The target is a PIN domain-containing protein from Cyanophyceae.

Target sequence: MRVLIDTNIFLDAFLDRKPFSNDARTLFELIESGEVQGYVSATTVTDIFYISKKAKGTSIAKQAVQRILTSLEICAVNRAILEAAIASNSDDFEDAVQLACAVSEGLDAIVTRNMQGFLDASVEILTAGELLTRLSSET

Starting minibinder: SKEEAREARKEMRELYDEARDIVEDKERNGKSDDQARRLKEIKRRGEEIGEEHPKVVQLLLIILLFQIYVNYDEDPND

Predicted starting complex, target first:
């Protein structure tokens, strides 16, 4: 299953944000094992660097980005992605960029806690918990 | 091998669970020298596993490092 990981899923795992952190961490385990193919927008990568740097400094921010680049596929954000994002009816431009990335890559789903930011019939919108439940029921 | 990768992820998960328990102990009882000493040992072992298995535990390792470097130091009311 090929999925885009929303910025908040990274933060749930990295910052241990309960009650979401366990599902987020389990999802990242499945990405590292290859059971889930994870994608992330280039804009999320820069957000993670900024947030990590503010939290503890450049060293952990670089480590976070380096390990994300090792384990996930990166969605480029080019002119076409930005044009698709600004043409959408979304009130949140960053969510619109992530949606445009998922559509452009032909991904199966976006994993997020914010269903309101990702209304599109062509890409399924799941929480981390919903994805984990689906994977465990595919026997 | 797949068995070595699974064992590495299991050990990393155990290190994370211990680090998380230490953070919770700090929230209830305040910081202690024993917590800091044990977190330093956990960090060392987690980094060793990451070097031994560089493609297997990268996300689990950074999640562990956030517990040690960021979450241990945060105010629980933030």
């Amino acid at each position: 299953m090929r999925v885009l990981i929303d910025t908040n899923i990274f933060l749930d795992a990295f910052l241990d944000r309960k009650p979401f952190s366990n599902d987020a961490r389990t999802l990242f385990e499945l990405i590292e094992s290859g059971e889930v193919q994870g994608y992330v927008s280039a804009t999320t990568v820069t957000d993670i660097f900024y947030i990590s740097k503010k939290a503890k400094g450049t060293s952990i921010a670089k480590q976070a980005v380096q390990r994300i680049l090792t384990s996930l596929e990166i969605c480029a954000v080019n002119r076409a992605i930005l044009e698709a994002a600004i043409a959408s009816n979304s009130d949140d431009f960053e969510d619109a960029v992530q949606l445009a990335c998922a559509v452009s890559e032909g991904l199966d789903a976006i994993v997020t806690r914010n269903m309101q930011g990702f209304l599109d019939a062509s890409v399924e919108i799941l929480t981390a918990g919903e994805l984990l439940t689906r994977l465990s029921s595919e026997t | 091998s797949k068995e070595e990768a699974r064992e590495a992820r299991k050990e990393m998960r155990e290190l994370y669970d211990e680090a998380r328990d230490i953070v919770e102990d700090k929230e209830r009882n305040g910081k202690s020298d024993d917590q800091a000493r044990r977190l330093k040992e956990i960090k060392r072992r987690g980094e060793e596993i990451g070097e031994e298995h560089p493609k297997v535990v990268q996300l689990l390792l950074i999640i562990l490092l956030f517990q040690i470097y960021v979450n241990y130091d945060e105010d629980p009311n933030d």

All structures and binding effects here are computed rather than measured, so they may be mistaken.

The first design makes the replacement V57→T in a binder loop, where the valine only grazes target E32. The modelled interface is essentially unchanged, and the parent stays. Threonine is just as peripheral, which probably explains the tolerance. Binder N71 loses its hydrogen bond to the backbone of target F14, at no evident cost.

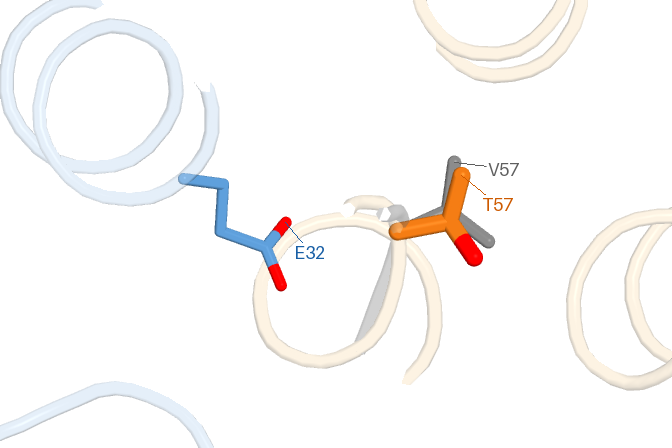
V57→T beside target E32, with the old side chain gray, the new one orange and the target's residues blue. Here and below, any dashes link polar atoms that lie close in one sampled model; a bond that most other predictions lack is treated as absent in the text.

I62→M changes a residue in the binder's helix 3 that packs against target F14, Q63, A64 and R67. The modelled interface deteriorates. Methionine reaches target F10 and I68 but leaves Q63, while binder L59 and F66 give up some packing. The longer, flexible side chain may fit at its neighbours' expense.

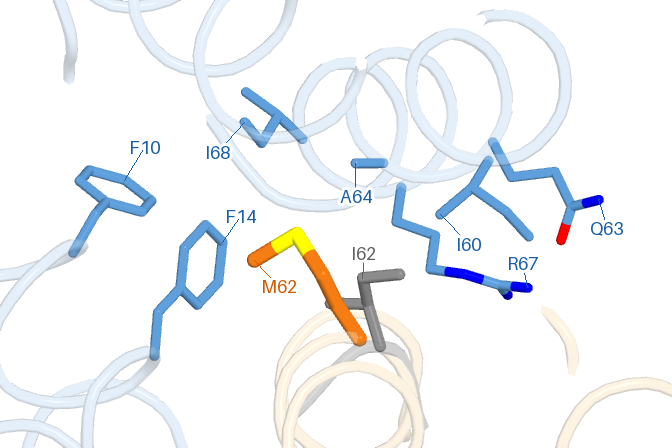
I62→M among target F10, F14, I60, Q63, A64, R67 and I68.

Also in helix 3, L59→V replaces a leucine that nestles among target F28, E32, I68, S71 and L72 and hydrogen-bonds to E32 through its backbone. Here the modelled interface deteriorates sharply, and no reliable binding pose emerges. Valine is a carbon smaller and probably cannot fill this largely hydrophobic site.

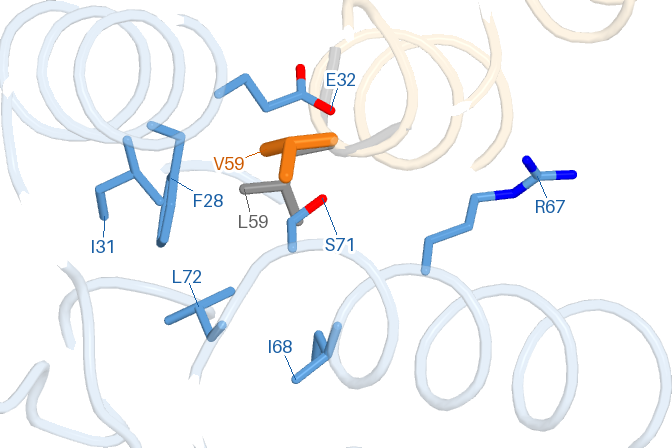
L59→V laid onto the parent's pose, with target F28, I31, E32, R67, I68, S71 and L72.

R13→W, in the binder's helix 1, replaces an arginine that forms a salt bridge with target E29. The result is a deterioration of the modelled interface. Tryptophan lies against target R25, T26 and E29, but this packing apparently does not make up for the charge pair.

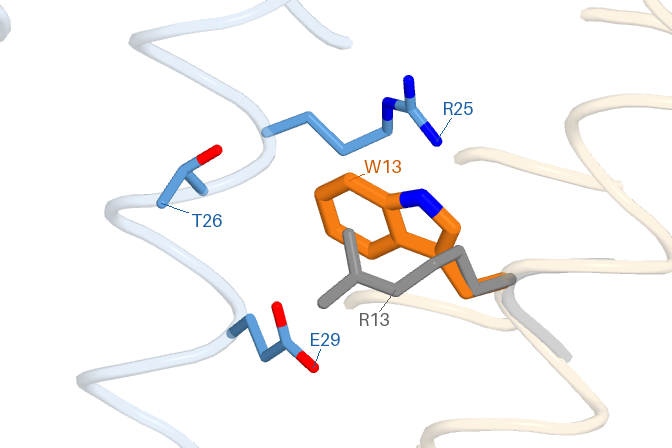
R13→W with target R25, T26 and E29.

R13→Y puts tyrosine in place of the same partner of target E29. The modelled interface deteriorates greatly, leaving no trustworthy pose. The missing positive charge is again a likely cause, though there are no contacts to show why tyrosine fares worse than tryptophan.

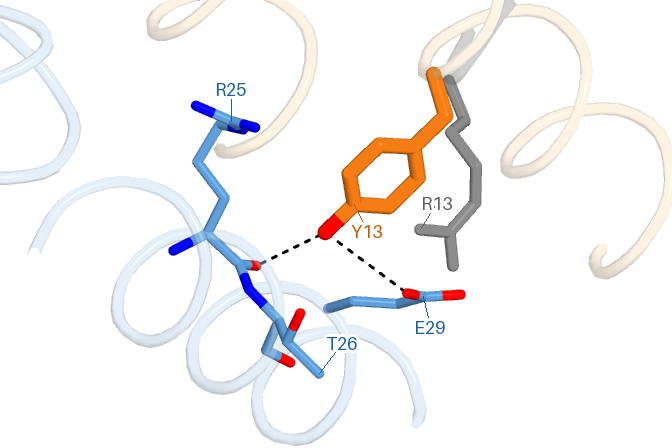
R13→Y next to target R25, T26 and E29.

Further along binder helix 3, D73→W replaces an aspartate that pairs with target K56. The modelled interface deteriorates. Tryptophan offers the lysine a backbone hydrogen bond in place of the salt bridge, and binder V70 leaves target A55. A small acid seems to suit this positive spot better than a bulky ring.

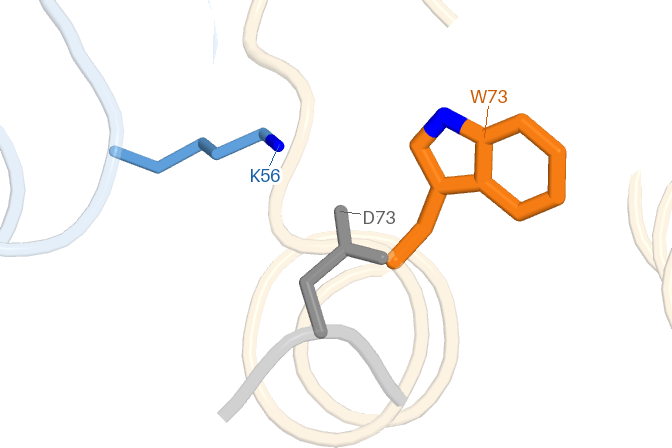
D73→W near target K56, with the old binder laid onto the new pose.

Y16→H exchanges a tyrosine in binder helix 1 that rests against target R25. The modelled interface improves, and this design becomes the parent. Histidine keeps the packing and adds a hydrogen bond to R25, which binder R13 now touches too. A neutral imidazole can accept a hydrogen bond from arginine, and that plausibly outweighs the packing that binder Y69 and V70 lose on target I60 and A55.

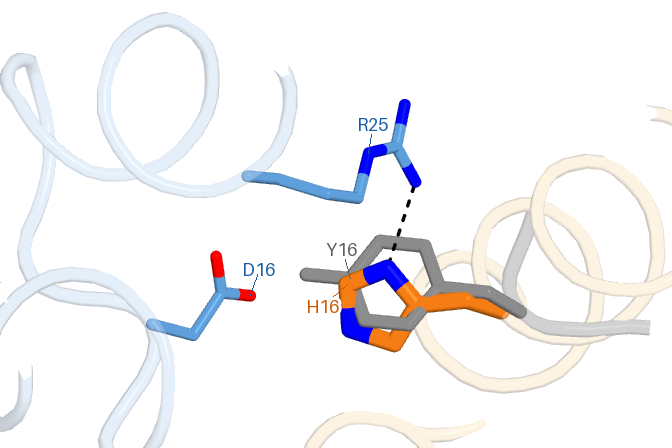
Y16→H with target D16 and R25.

The next design combines L60→H + L61→E + D73→W in helix 3. Binder L60 packs on target E29 and bonds to E32 through its backbone, L61 lies against target R67, and D73 only skims target K56 in this parent. The modelled interface deteriorates severely, with no dependable pose. D73→W was already unfavourable in the earlier parent, and exchanging both leucines for polar residues may compound that, but their shares cannot be separated.

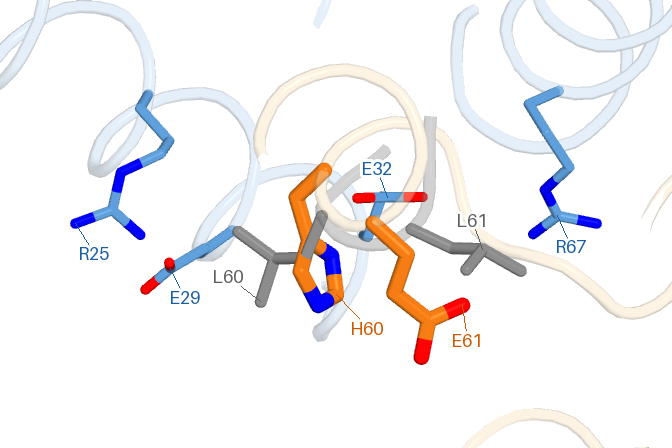
L60→H and L61→E with target R25, E29, E32 and R67.

N71→D swaps the helix 3 amide that packs on target L15 and hydrogen-bonds to the backbone of target F14. With it, the modelled interface deteriorates. Aspartate makes neither contact and only brushes target K56, while binder Q67 loses its hold on target D16. The carboxylate cannot donate a hydrogen bond and may also be repelled by D16.

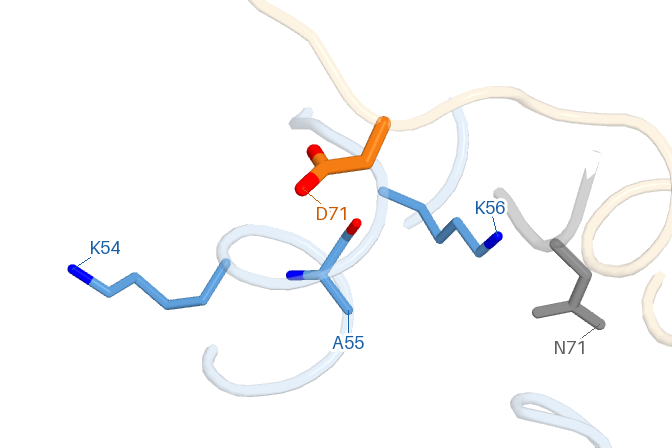
N71→D near target K54, A55 and K56, with the old binder laid onto the new pose.

R13→I returns to the binder arginine, which now packs on target R25, despite their like charges, as well as pairing with E29. A large deterioration of the modelled interface follows. Isoleucine merely touches E29. Binder R20 also loses its bonds to target D16 and N22, and binder E24 its salt bridge to target K18, suggesting that the arginine helps hold helix 1 in place.

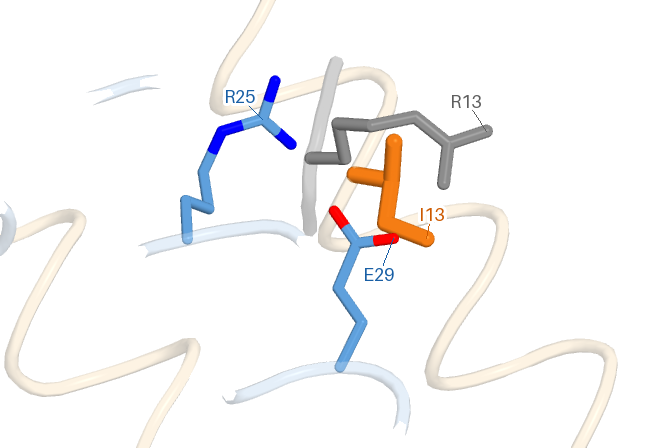
R13→I with target R25 and E29.

K55→S + I62→Y + Q67→H spans the binder's loop and helix 3. K55 has no lasting target contact, I62 packs among target F14, I60, Q63, A64 and R67, and binder Q67 hydrogen-bonds to target D16. The modelled interface deteriorates markedly. Serine stays clear of the target, tyrosine reaches target S52 with a hydrogen bond, and histidine touches D16 without bonding to it. Binder F66 also slips off target A64. Crowding by the tyrosine and the lost bond to D16 are both plausible causes.

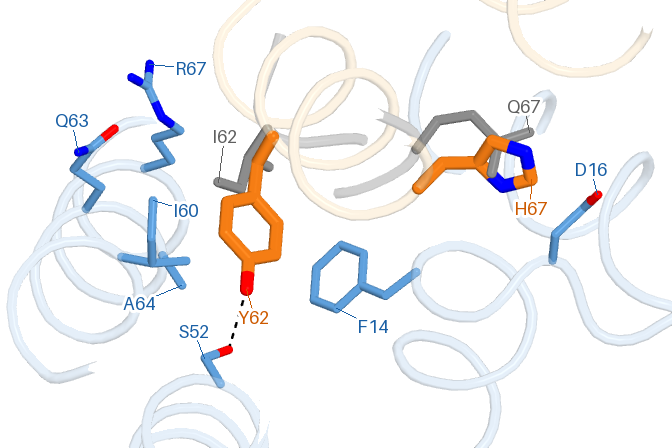
I62→Y and Q67→H with target F14, D16, S52, I60, Q63, A64 and R67.

V56→T + Q58→S + L59→I alters the loop and the start of helix 3. Binder V56 grazes target E32, Q58 hydrogen-bonds to target R67 and packs on it and T70, and L59 occupies the site by target F28. Together they improve the modelled interface, and all three pass into the new parent. Threonine remains peripheral, serine bonds to the backbone of target R67, and isoleucine keeps the leucine's contacts while adding R67. The backbone bonds to E32 persist, and binder R13 gains a hydrogen bond to target T26. The helix may sit more snugly, though no single replacement can be credited. Isoleucine branches as valine does, so the earlier loss with valine more likely reflects size.

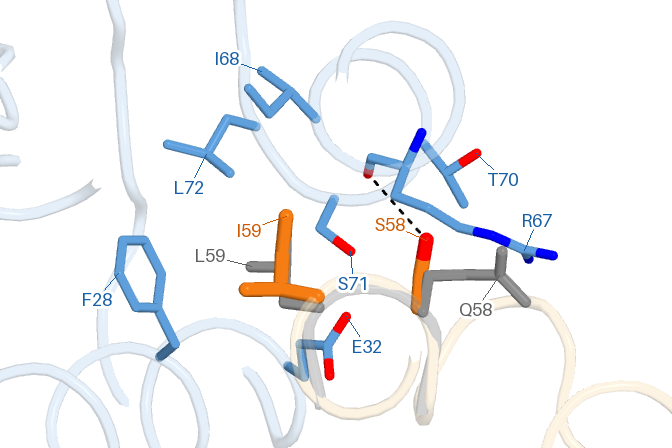
L59→I and Q58→S with target F28, E32, R67, I68, T70, S71 and L72.

Q67→N shortens the helix 3 glutamine that packs against and hydrogen-bonds to target D16. The modelled interface deteriorates steeply. Asparagine has the same amide but hardly reaches D16, so length appears to matter as much as chemistry. This also makes Q67→H a stronger suspect in the earlier combination.

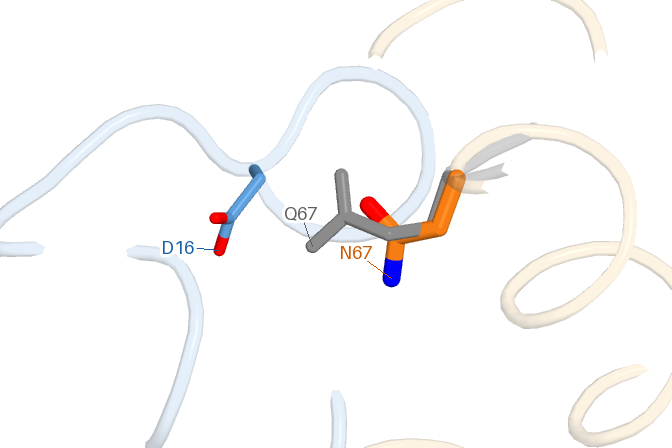
Q67→N beside target D16.

In binder helix 1, R9→Q replaces an arginine lying against target E32 and S33. The modelled interface holds about level, and the parent is kept. Glutamine shifts to target E29 and bonds to its backbone, perhaps offsetting lost contacts such as those of binder R13 with target T26 and binder N71 with target F14.

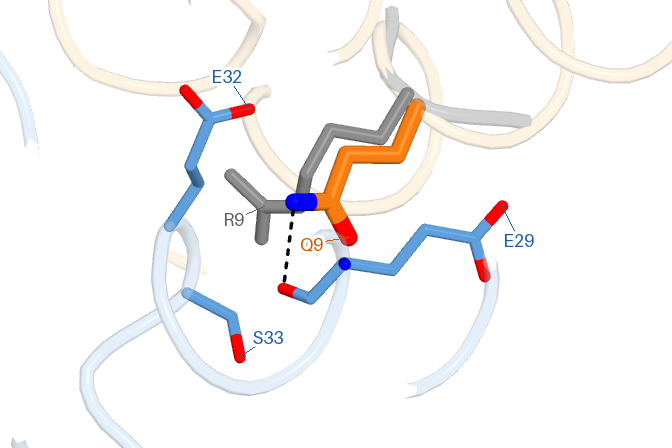
R9→Q with target E29, E32 and S33.

R13→W is tried on the current parent, where the arginine pairs with target E29, bonds to T26 and packs on R25. Once more the modelled interface deteriorates. Tryptophan touches target R25 and T26 but loses both polar links, consistent with a preference for a long, positive side chain.

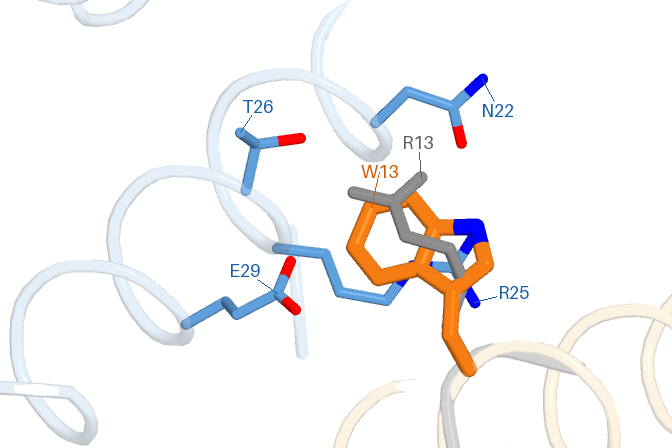
R13→W with target N22, R25, T26 and E29.

K55→S, this time alone, changes a binder loop lysine that now skims target T70 and S71. There is no appreciable change in the modelled interface, and the replacement is not kept. Serine is equally marginal, so the earlier combination containing it probably suffered from its other replacements.

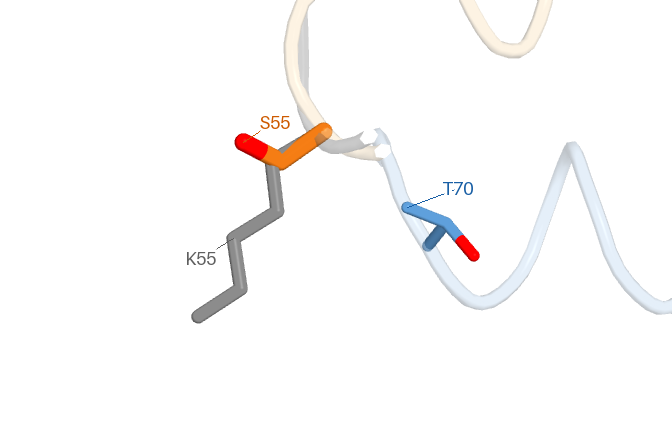
K55→S near target T70.

In T56→Y + L60→H + N71→I, the binder's loop threonine grazes target E32, L60 contacts target E29 and E32, and N71 bonds to the backbone of target F14 and packs on L15. The modelled interface deteriorates. Tyrosine stays peripheral, and histidine keeps E29 and hydrogen-bonds to E32. Isoleucine packs on target L15 and D16 without the bond to F14, and binder Q67 stops packing on D16. Disturbance around D16 would echo N71→D, but the three effects are not isolated.

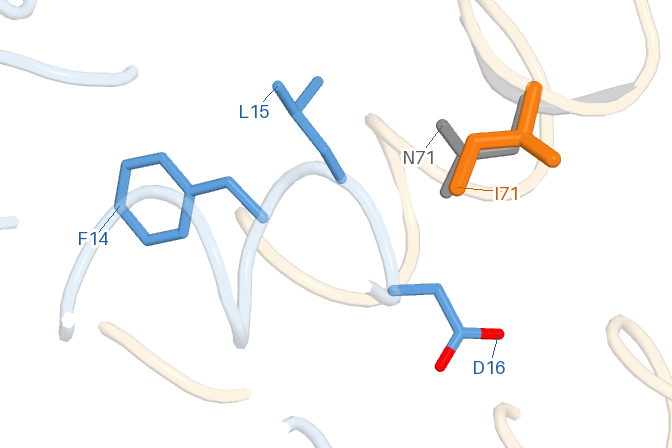
N71→I with target F14, L15 and D16.

The best design overall carries Y16→H + V56→T + Q58→S + L59→I. Its modelled interface improves greatly on the start and is predicted with confidence.

Final minibinder: SKEEAREARKEMRELHDEARDIVEDKERNGKSDDQARRLKEIKRRGEEIGEEHPKTVSILLIILLFQIYVNYDEDPND

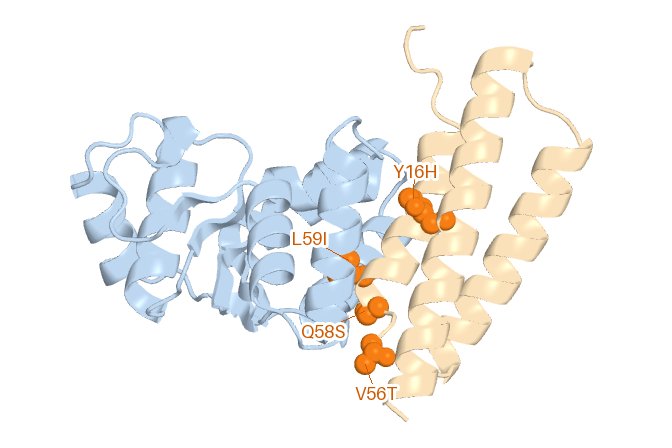
The final complex, with the target pale blue, the binder pale orange and the side chains that differ from the start as orange spheres.

The predictions favour a hydrophobic helix 3 face bordered by well-placed polar groups. Binder position 59 suits isoleucine or leucine against target F28, I68 and L72, while valine appears too small. Position 62 does better with isoleucine than with methionine, and tyrosine is suspect. Binder I63 and F66 complete the packing around target F14, though neither was varied. At the borders, the models prefer glutamine at binder position 67 to reach target D16, asparagine at 71 beside target F14 and L15, and aspartate at 73 facing target K56. Serine at 58 and threonine at 56 are supported only together with isoleucine at 59.

On helix 1, the predictions favour arginine at 13 for target E29 and histidine at 16 for target R25. Binder positions 9, 55 and 57 tolerate the polar replacements tried. They argue against shrinking the side chains at 59 and 67, putting an acid at 71, or trading the charges at 13 and 73 for aromatic or greasy bulk.